# Designing a minibinder against tiger snake phospholipase A2

The target is acidic phospholipase A2 from the tiger snake, Notechis scutatus scutatus. The binding site combines its amino-terminal helix with neighbouring helices and loops, and mixes hydrophobic and charged side chains.

Target sequence: NVAQFDNMIECANYGSRPSWHYMEYGCYCGKEGSGTPVDELDRCCKAHDDCYTEAEKRRCHPKFSAYSWKCGSDGPTCDPETGCKRTVCDCDATAAKCFAKAPFNQANWNIDTETHCQ

Starting minibinder, 67 residues: GMSFQEMITQILKFLRDIDVESAKKGLDELVKEYDDEEDAPKLVRFIVDNFDSNPEKIKRLVFLALN

Modelled complex:
Amino acid sequence: NVAQFDNMIECANYGSRPSWHYMEYGCYCGKEGSGTPVDELDRCCKAHDDCYTEAEKRRCHPKFSAYSWKCGSDGPTCDPETGCKRTVCDCDATAAKCFAKAPFNQANWNIDTETHCQ
Amino acid sequence: GMSFQEMITQILKFLRDIDVESAKKGLDELVKEYDDEEDAPKLVRFIVDNFDSNPEKIKRLVFLALN
Repeated sequence: NVAQFDNMIECANYGSRPSWHYMEYGCYCGKEGSGTPVDELDRCCKAHDDCYTEAEKRRCHPKFSAYSWKCGSDGPTCDPETGCKRTVCDCDATAAKCFAKAPFNQANWNIDTETHCQ
Repeated sequence: GMSFQEMITQILKFLRDIDVESAKKGLDELVKEYDDEEDAPKLVRFIVDNFDSNPEKIKRLVFLALN
């Protein structure tokens, strides 16, 4: 769910960057977006949005479904689960790890989506 | 009346608008009609119950859940 994802983001970067930095980034981070992703981090966010869209087609509820995960020494780890819980956990863990590896470009934070995300 | 999803969305919109009293009343109505041991009612209860103590974190969660 969204509370678990918020915690995963900070797990994956070992607390080096607060999760709210990803709420208003590029065309896709922190919102359903449009247009061409502006950089690597924005591509992580688009992939996460697409992962949620596919989960919703399978009748999962990614924002509200509670899954089982742990913050390990190598970042977030999804516990053995099946169906929607594992699917949504994999969406979130993949995105959190993607965020931690991608460069954060301050110029792409809080951009004007009407002019840049066509 | 209102569907489960519509009740949850209304509660989150009250918190977005900083109307904590209406959000608490909405939560009371939600748990009268739905088992609050399920995933979504549990999350909504967490969000409402923690708004006063950690409003910036809860505002982030409300933003994520509505967008």

All structures and binding outcomes described here come from computation, not measurement.

At the start, binder Ile8 and Leu12 in helix 1 join Ala40 and Leu43 in helix 3 around target Phe64, while binder Asp39 forms a salt bridge with target Lys85. Binder helix 4 lies across target Val2, Asp6, Met23 and Gly30. Each new design is built from and compared with the best so far, called the working design.

## Design 1

What happens when L27Y in binder helix 2 accompanies F63Y in helix 4? The pair is predicted to be very damaging. Binder Leu27 has no steady contact with the target, whereas Phe63 rests on target Gly30. With both tyrosines present, the binder cannot be placed reliably, and neither replacement can be singled out.

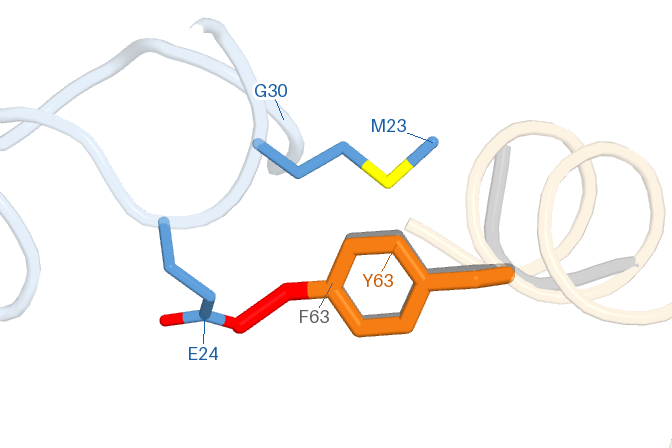
Binder F63Y is shown near target Met23, Glu24 and Gly30, with the old side chain gray, the new one orange and target residues blue. Here and below, any dashes link polar atoms that lie close in one sampled model; some don't hold up in repeat predictions, and the text doesn't count them.

## Design 2

How does the binder fare with F46M in helix 3 and L64M in helix 4? Predicted binding is much weaker. In the working design, Leu64 touches target Val2 and Met23, and Phe46 makes no lasting target contact. The new complex is too uncertain to show which methionine matters.

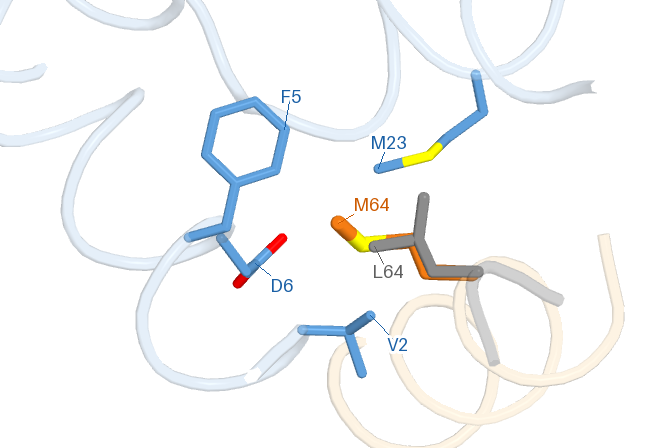
Binder L64M appears with target Val2, Phe5, Asp6 and Met23.

## Design 3

What does N67D do at the binder's tail? It is expected to reduce affinity. Asn67 only brushes target Gly30, Lys31, Glu32 and Lys63. Binder Asp67 and Leu64 each gain a backbone hydrogen bond to target Lys63, but binder Arg60 loses its hydrogen bond to target Ser19, and binder Phe63 leaves target Gly30. These losses may outweigh the gains.

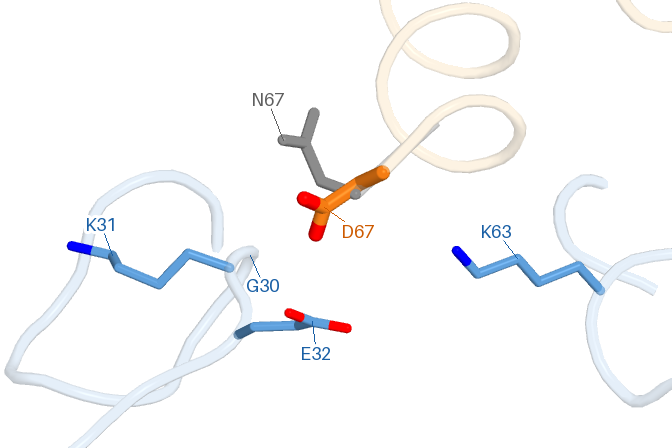
Binder N67D appears with target Gly30, Lys31, Glu32 and Lys63.

## Design 4

What follows from F63I, which puts a branched side chain in binder helix 4? It is predicted to be highly deleterious, and no dependable bound arrangement emerges. Glycine leaves its backbone exposed, so the flat ring of binder Phe63 may cover target Gly30 better than isoleucine can.

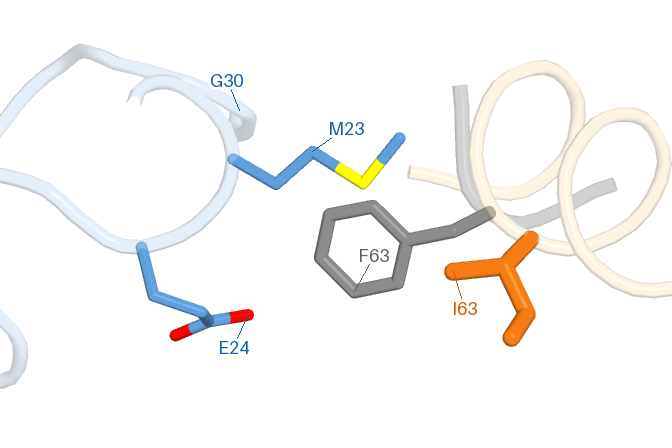
Binder F63I is drawn beside target Met23, Glu24 and Gly30.

## Design 5

How does F63Y behave alone? Predicted binding is far weaker. Tyrosine keeps the ring that meets target Gly30 and adds only a hydroxyl, yet the binder's placement becomes uncertain, so contacts offer no explanation. This replacement could by itself account for design 1.

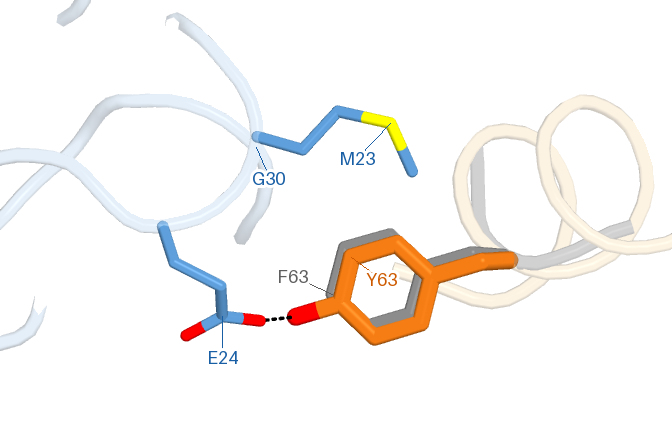
Binder F63Y is drawn beside target Met23, Glu24 and Gly30.

## Design 6

What about a different ring, through F63H? This is expected to reduce affinity sharply. Histidine is smaller and more polar than phenylalanine and may sit less well on target Gly30, although there is no trustworthy complex to confirm that.

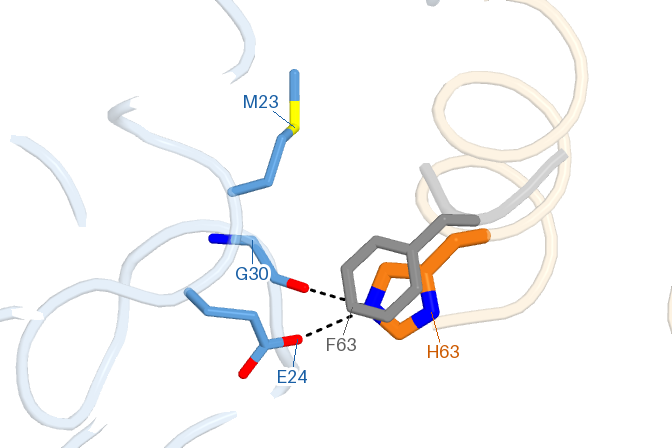
Binder F63H is drawn beside target Met23, Glu24 and Gly30.

## Design 7

What is the effect of I8L in binder helix 1? It is predicted to be very harmful. Both isomers touch target Phe64, but with leucine the binder loses the bond from its Arg60 to target Ser19 and the contact of its Phe63 with target Gly30. Different branching may shift how the whole binder sits.

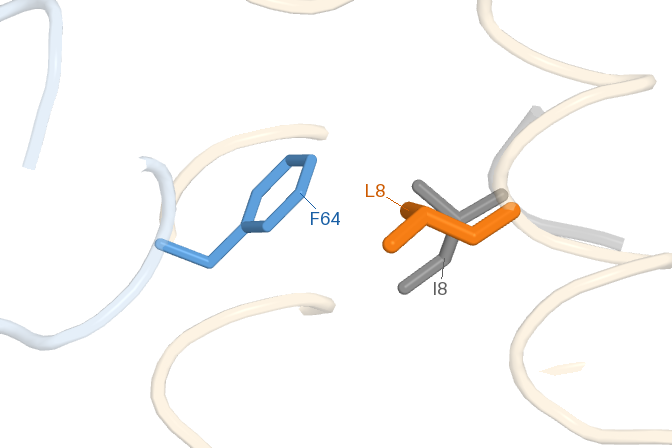
Binder I8L appears with target Phe64.

## Design 8

How does the binder's tail respond to N67H? The replacement is predicted to be severely damaging. Asn67 merely grazes the target's loops, yet with histidine the binder has no reliable position. Such light contacts do not explain so large an effect.

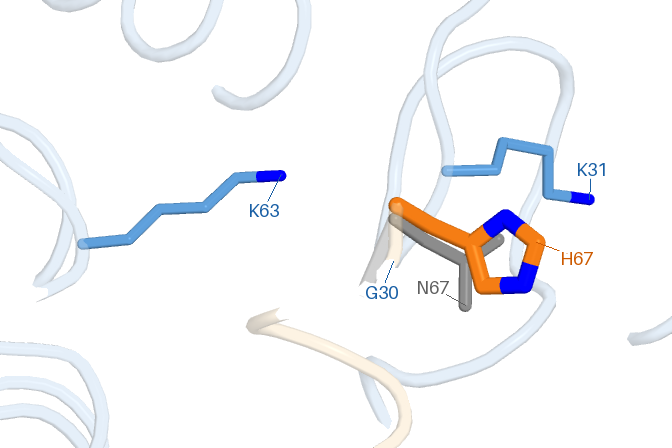
Binder N67H appears with target Gly30, Lys31 and Lys63.

## Design 9

What comes of F63M, which offers a flexible hydrophobic side chain? Predicted binding is much weaker, and the complex is poorly defined. Hydrophobicity alone seems insufficient opposite target Gly30. The starting sequence remains the working design.

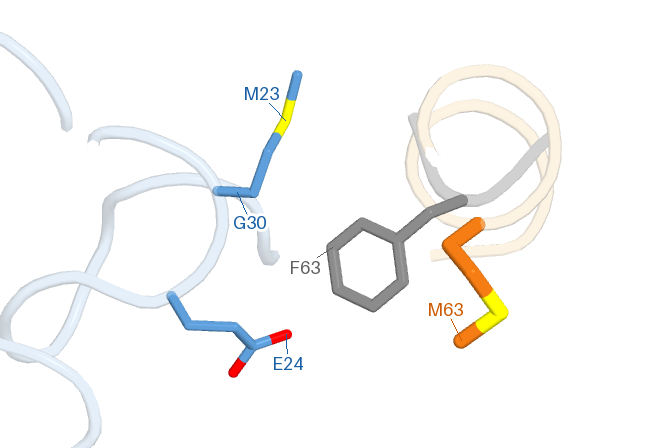
Binder F63M is drawn beside target Met23, Glu24 and Gly30.

## Design 10

How does L64M behave alone? It is expected to enhance affinity. Binder Met64 keeps leucine's contacts with target Val2 and Met23 and also reaches target Phe5. Its longer, unbranched chain probably fits further into this hydrophobic patch. The result suggests that the trouble in design 2 lies with F46M or with the combination. L64M joins the working design.

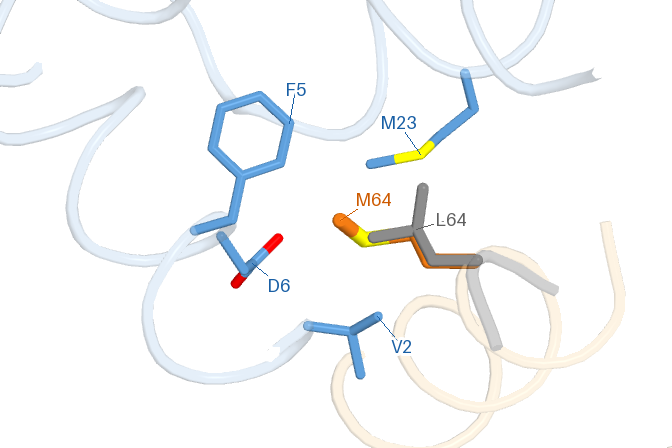
Binder L64M is shown among target Val2, Phe5, Asp6 and Met23.

## Design 11

What does I47M do in binder helix 3? It is predicted to be beneficial. Ile47 has no consistent target contact, while Met47 just reaches target Val2. That faint touch explains little, and altered packing within the binder may contribute. I47M is carried forward.

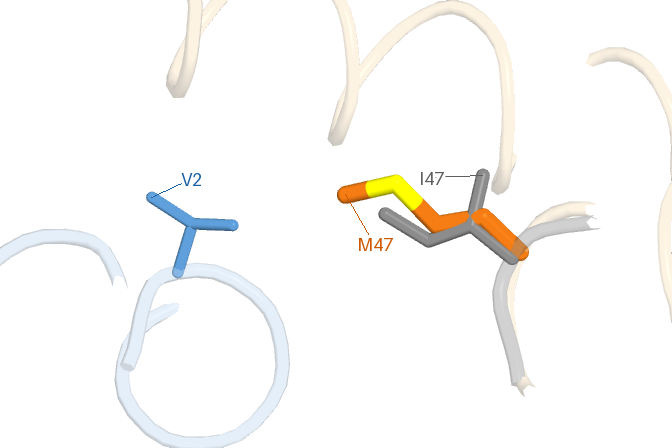
Binder I47M appears with target Val2.

## Design 12

What happens when D36P, in a binder loop, is paired with F63Y? Predicted binding is slightly stronger. Binder position 36 makes no steady target contact with either residue. In the working design, Phe63 now lies against target Glu24 as well as Gly30. Tyr63 keeps the Gly30 contact and hydrogen bonds to Glu24, whose carboxylate is a natural partner for a hydroxyl.

Proline may stiffen the loop, but neither replacement can take sole credit. The contrast with design 5 suggests that tyrosine depends on the methionines, the proline or both. Both replacements enter the working design.

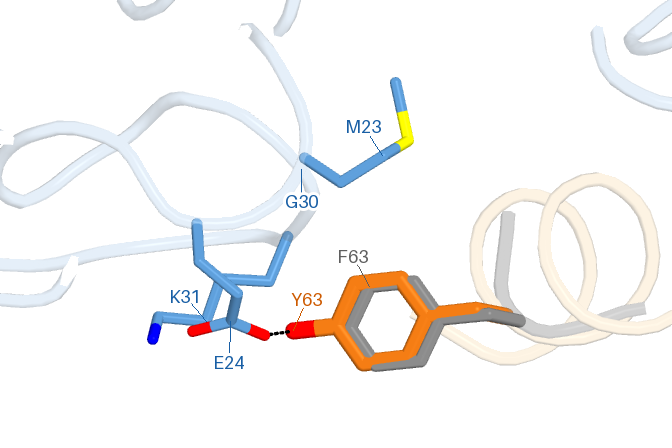
Binder F63Y is shown with target Met23, Glu24, Gly30 and Lys31.

## Design 13

How do L12I in binder helix 1 and M64H in helix 4 fare together? They are predicted to be strongly deleterious. Ile12 retains leucine's contact with target Phe64. Binder His64 still touches target Val2 and Met23 and adds a backbone hydrogen bond to target Lys63, but no longer reaches Phe5. Binder Tyr63 also leaves target Gly30. A polar ring may suit the hydrophobic patch poorly, though L12I could share the blame.

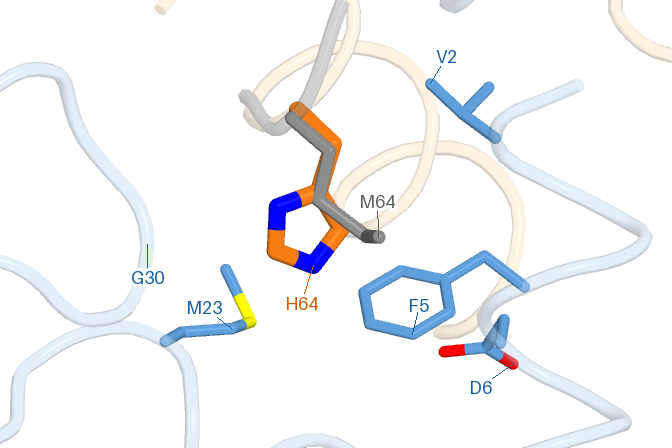
Binder M64H is shown among target Val2, Phe5, Asp6, Met23 and Gly30.

## Design 14

What follows from K57R, which preserves a positive charge in binder helix 4? It is expected to reduce affinity greatly. Lys57 only skims target Asp6 and Asn7, whereas Arg57 forms a salt bridge with the first and a hydrogen bond with the second. Other contacts appear too, but binder Asp39 loses its salt bridge to target Lys85, and binder Arg60 parts from target Ser19 and Met23. The local gains seem to come at the expense of the wider interface.

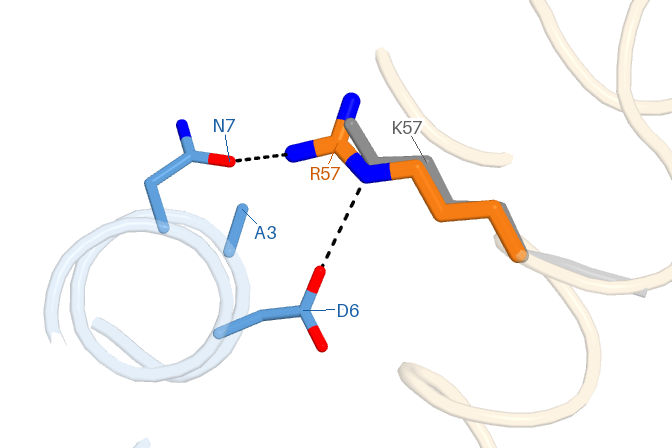
Binder K57R appears with target Ala3, Asp6 and Asn7.

## Design 15

What is the effect of R60N in binder helix 4? It is predicted to be roughly neutral. Arg60 forms a salt bridge with target Asp6, hydrogen bonds to Ser19 and leans on Trp20 and Met23; the shorter Asn60 keeps only Met23. Binder Met64 also exchanges target Phe5 for Asp6. A new hydrogen bond from binder Lys57 to target Asn7 may compensate, but the contacts do not fully explain the tolerance. The working design keeps Arg60.

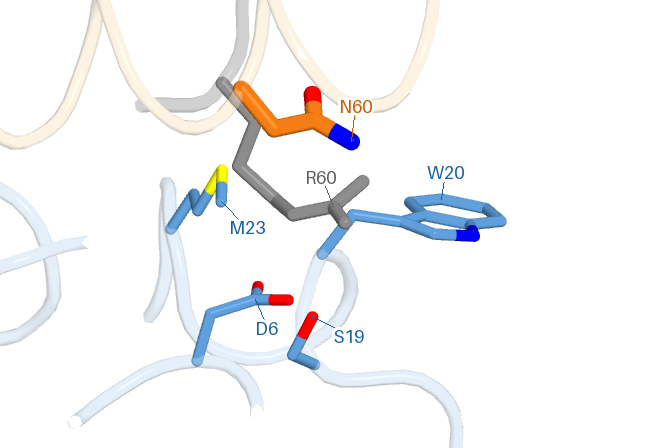
Binder R60N appears with target Asp6, Ser19, Trp20 and Met23.

## Design 16

What happens when M64A trims this binder side chain to a methyl group? The replacement is predicted to be tolerated, with little change in binding. Ala64 touches target Val2 but not Phe5 or Met23. Binder Tyr63 leaves target Gly30, and binder Asn67 trades target Lys31 and Glu32 for a backbone hydrogen bond to Lys63. Binder Lys57 gains a hydrogen bond to target Asn7, so new polar contacts may offset the lost packing. The working design keeps Met64.

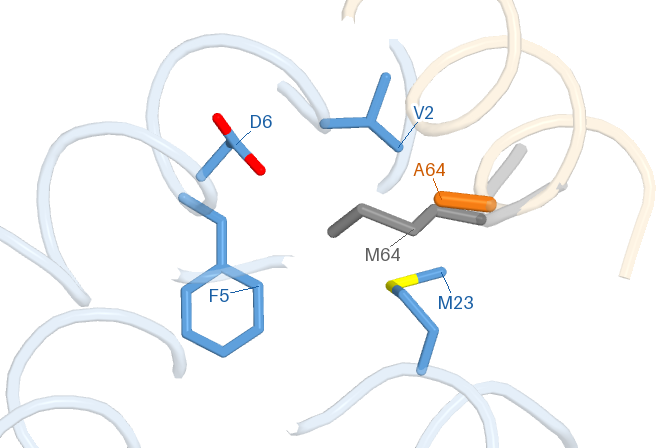
Binder M64A is shown among target Val2, Phe5, Asp6 and Met23.

## What this target wants from a binder

The best overall is design 12, which carries D36P, I47M, F63Y and L64M. Its predicted binding is far stronger than that of the starting design, and its interface is modelled with confidence.

Final sequence: GMSFQEMITQILKFLRDIDVESAKKGLDELVKEYDPEEDAPKLVRFMVDNFDSNPEKIKRLVYMALN

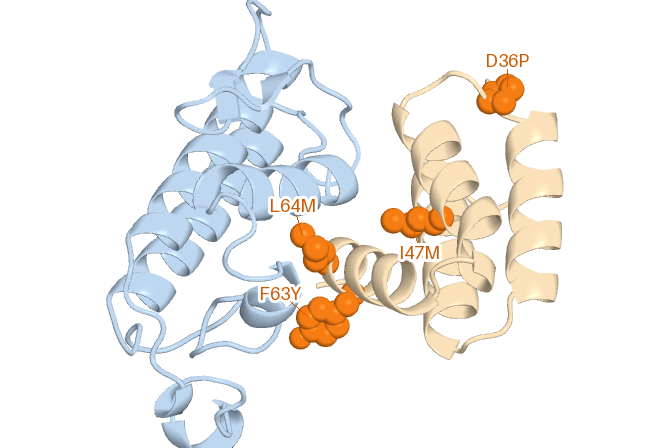
The whole final complex shows the target in pale blue and the binder in pale orange, with side chains that differ from the start as orange spheres.

The predictions favor a hydrophobic cradle for target Phe64, built from binder Ile8, Leu12, Ala40, Leu43 and Ala65, with isoleucine preferred over leucine at position 8. Beside it, the binder's acidic Asp39 pairs with target Lys85 and hydrogen bonds to the backbone of target Ala66.

Along binder helix 4, the favored design sets nonpolar Leu61 and Met64 against the patch around target Val2, with Met47 nearby in helix 3. At binder position 64, methionine outranks leucine, but alanine does about as well as methionine in the final background, so reaching target Phe5 appears optional. Binder position 63 favors a six-membered aromatic ring over target Gly30: phenylalanine in the starting background, or tyrosine bonded to target Glu24 in the final one. Binder position 60 accepts arginine or asparagine, and the tail favors Asn67 beside target Lys31 and Glu32.

In the backgrounds tried, the predictions argue against giving the binder isoleucine, histidine or methionine at 63, aspartate or histidine at 67, or arginine at 57. They also disfavor pairing F46M with L64M, or L12I with M64H. Even a conservative replacement that adds contacts can weaken predicted binding, so each needs judging against the whole interface.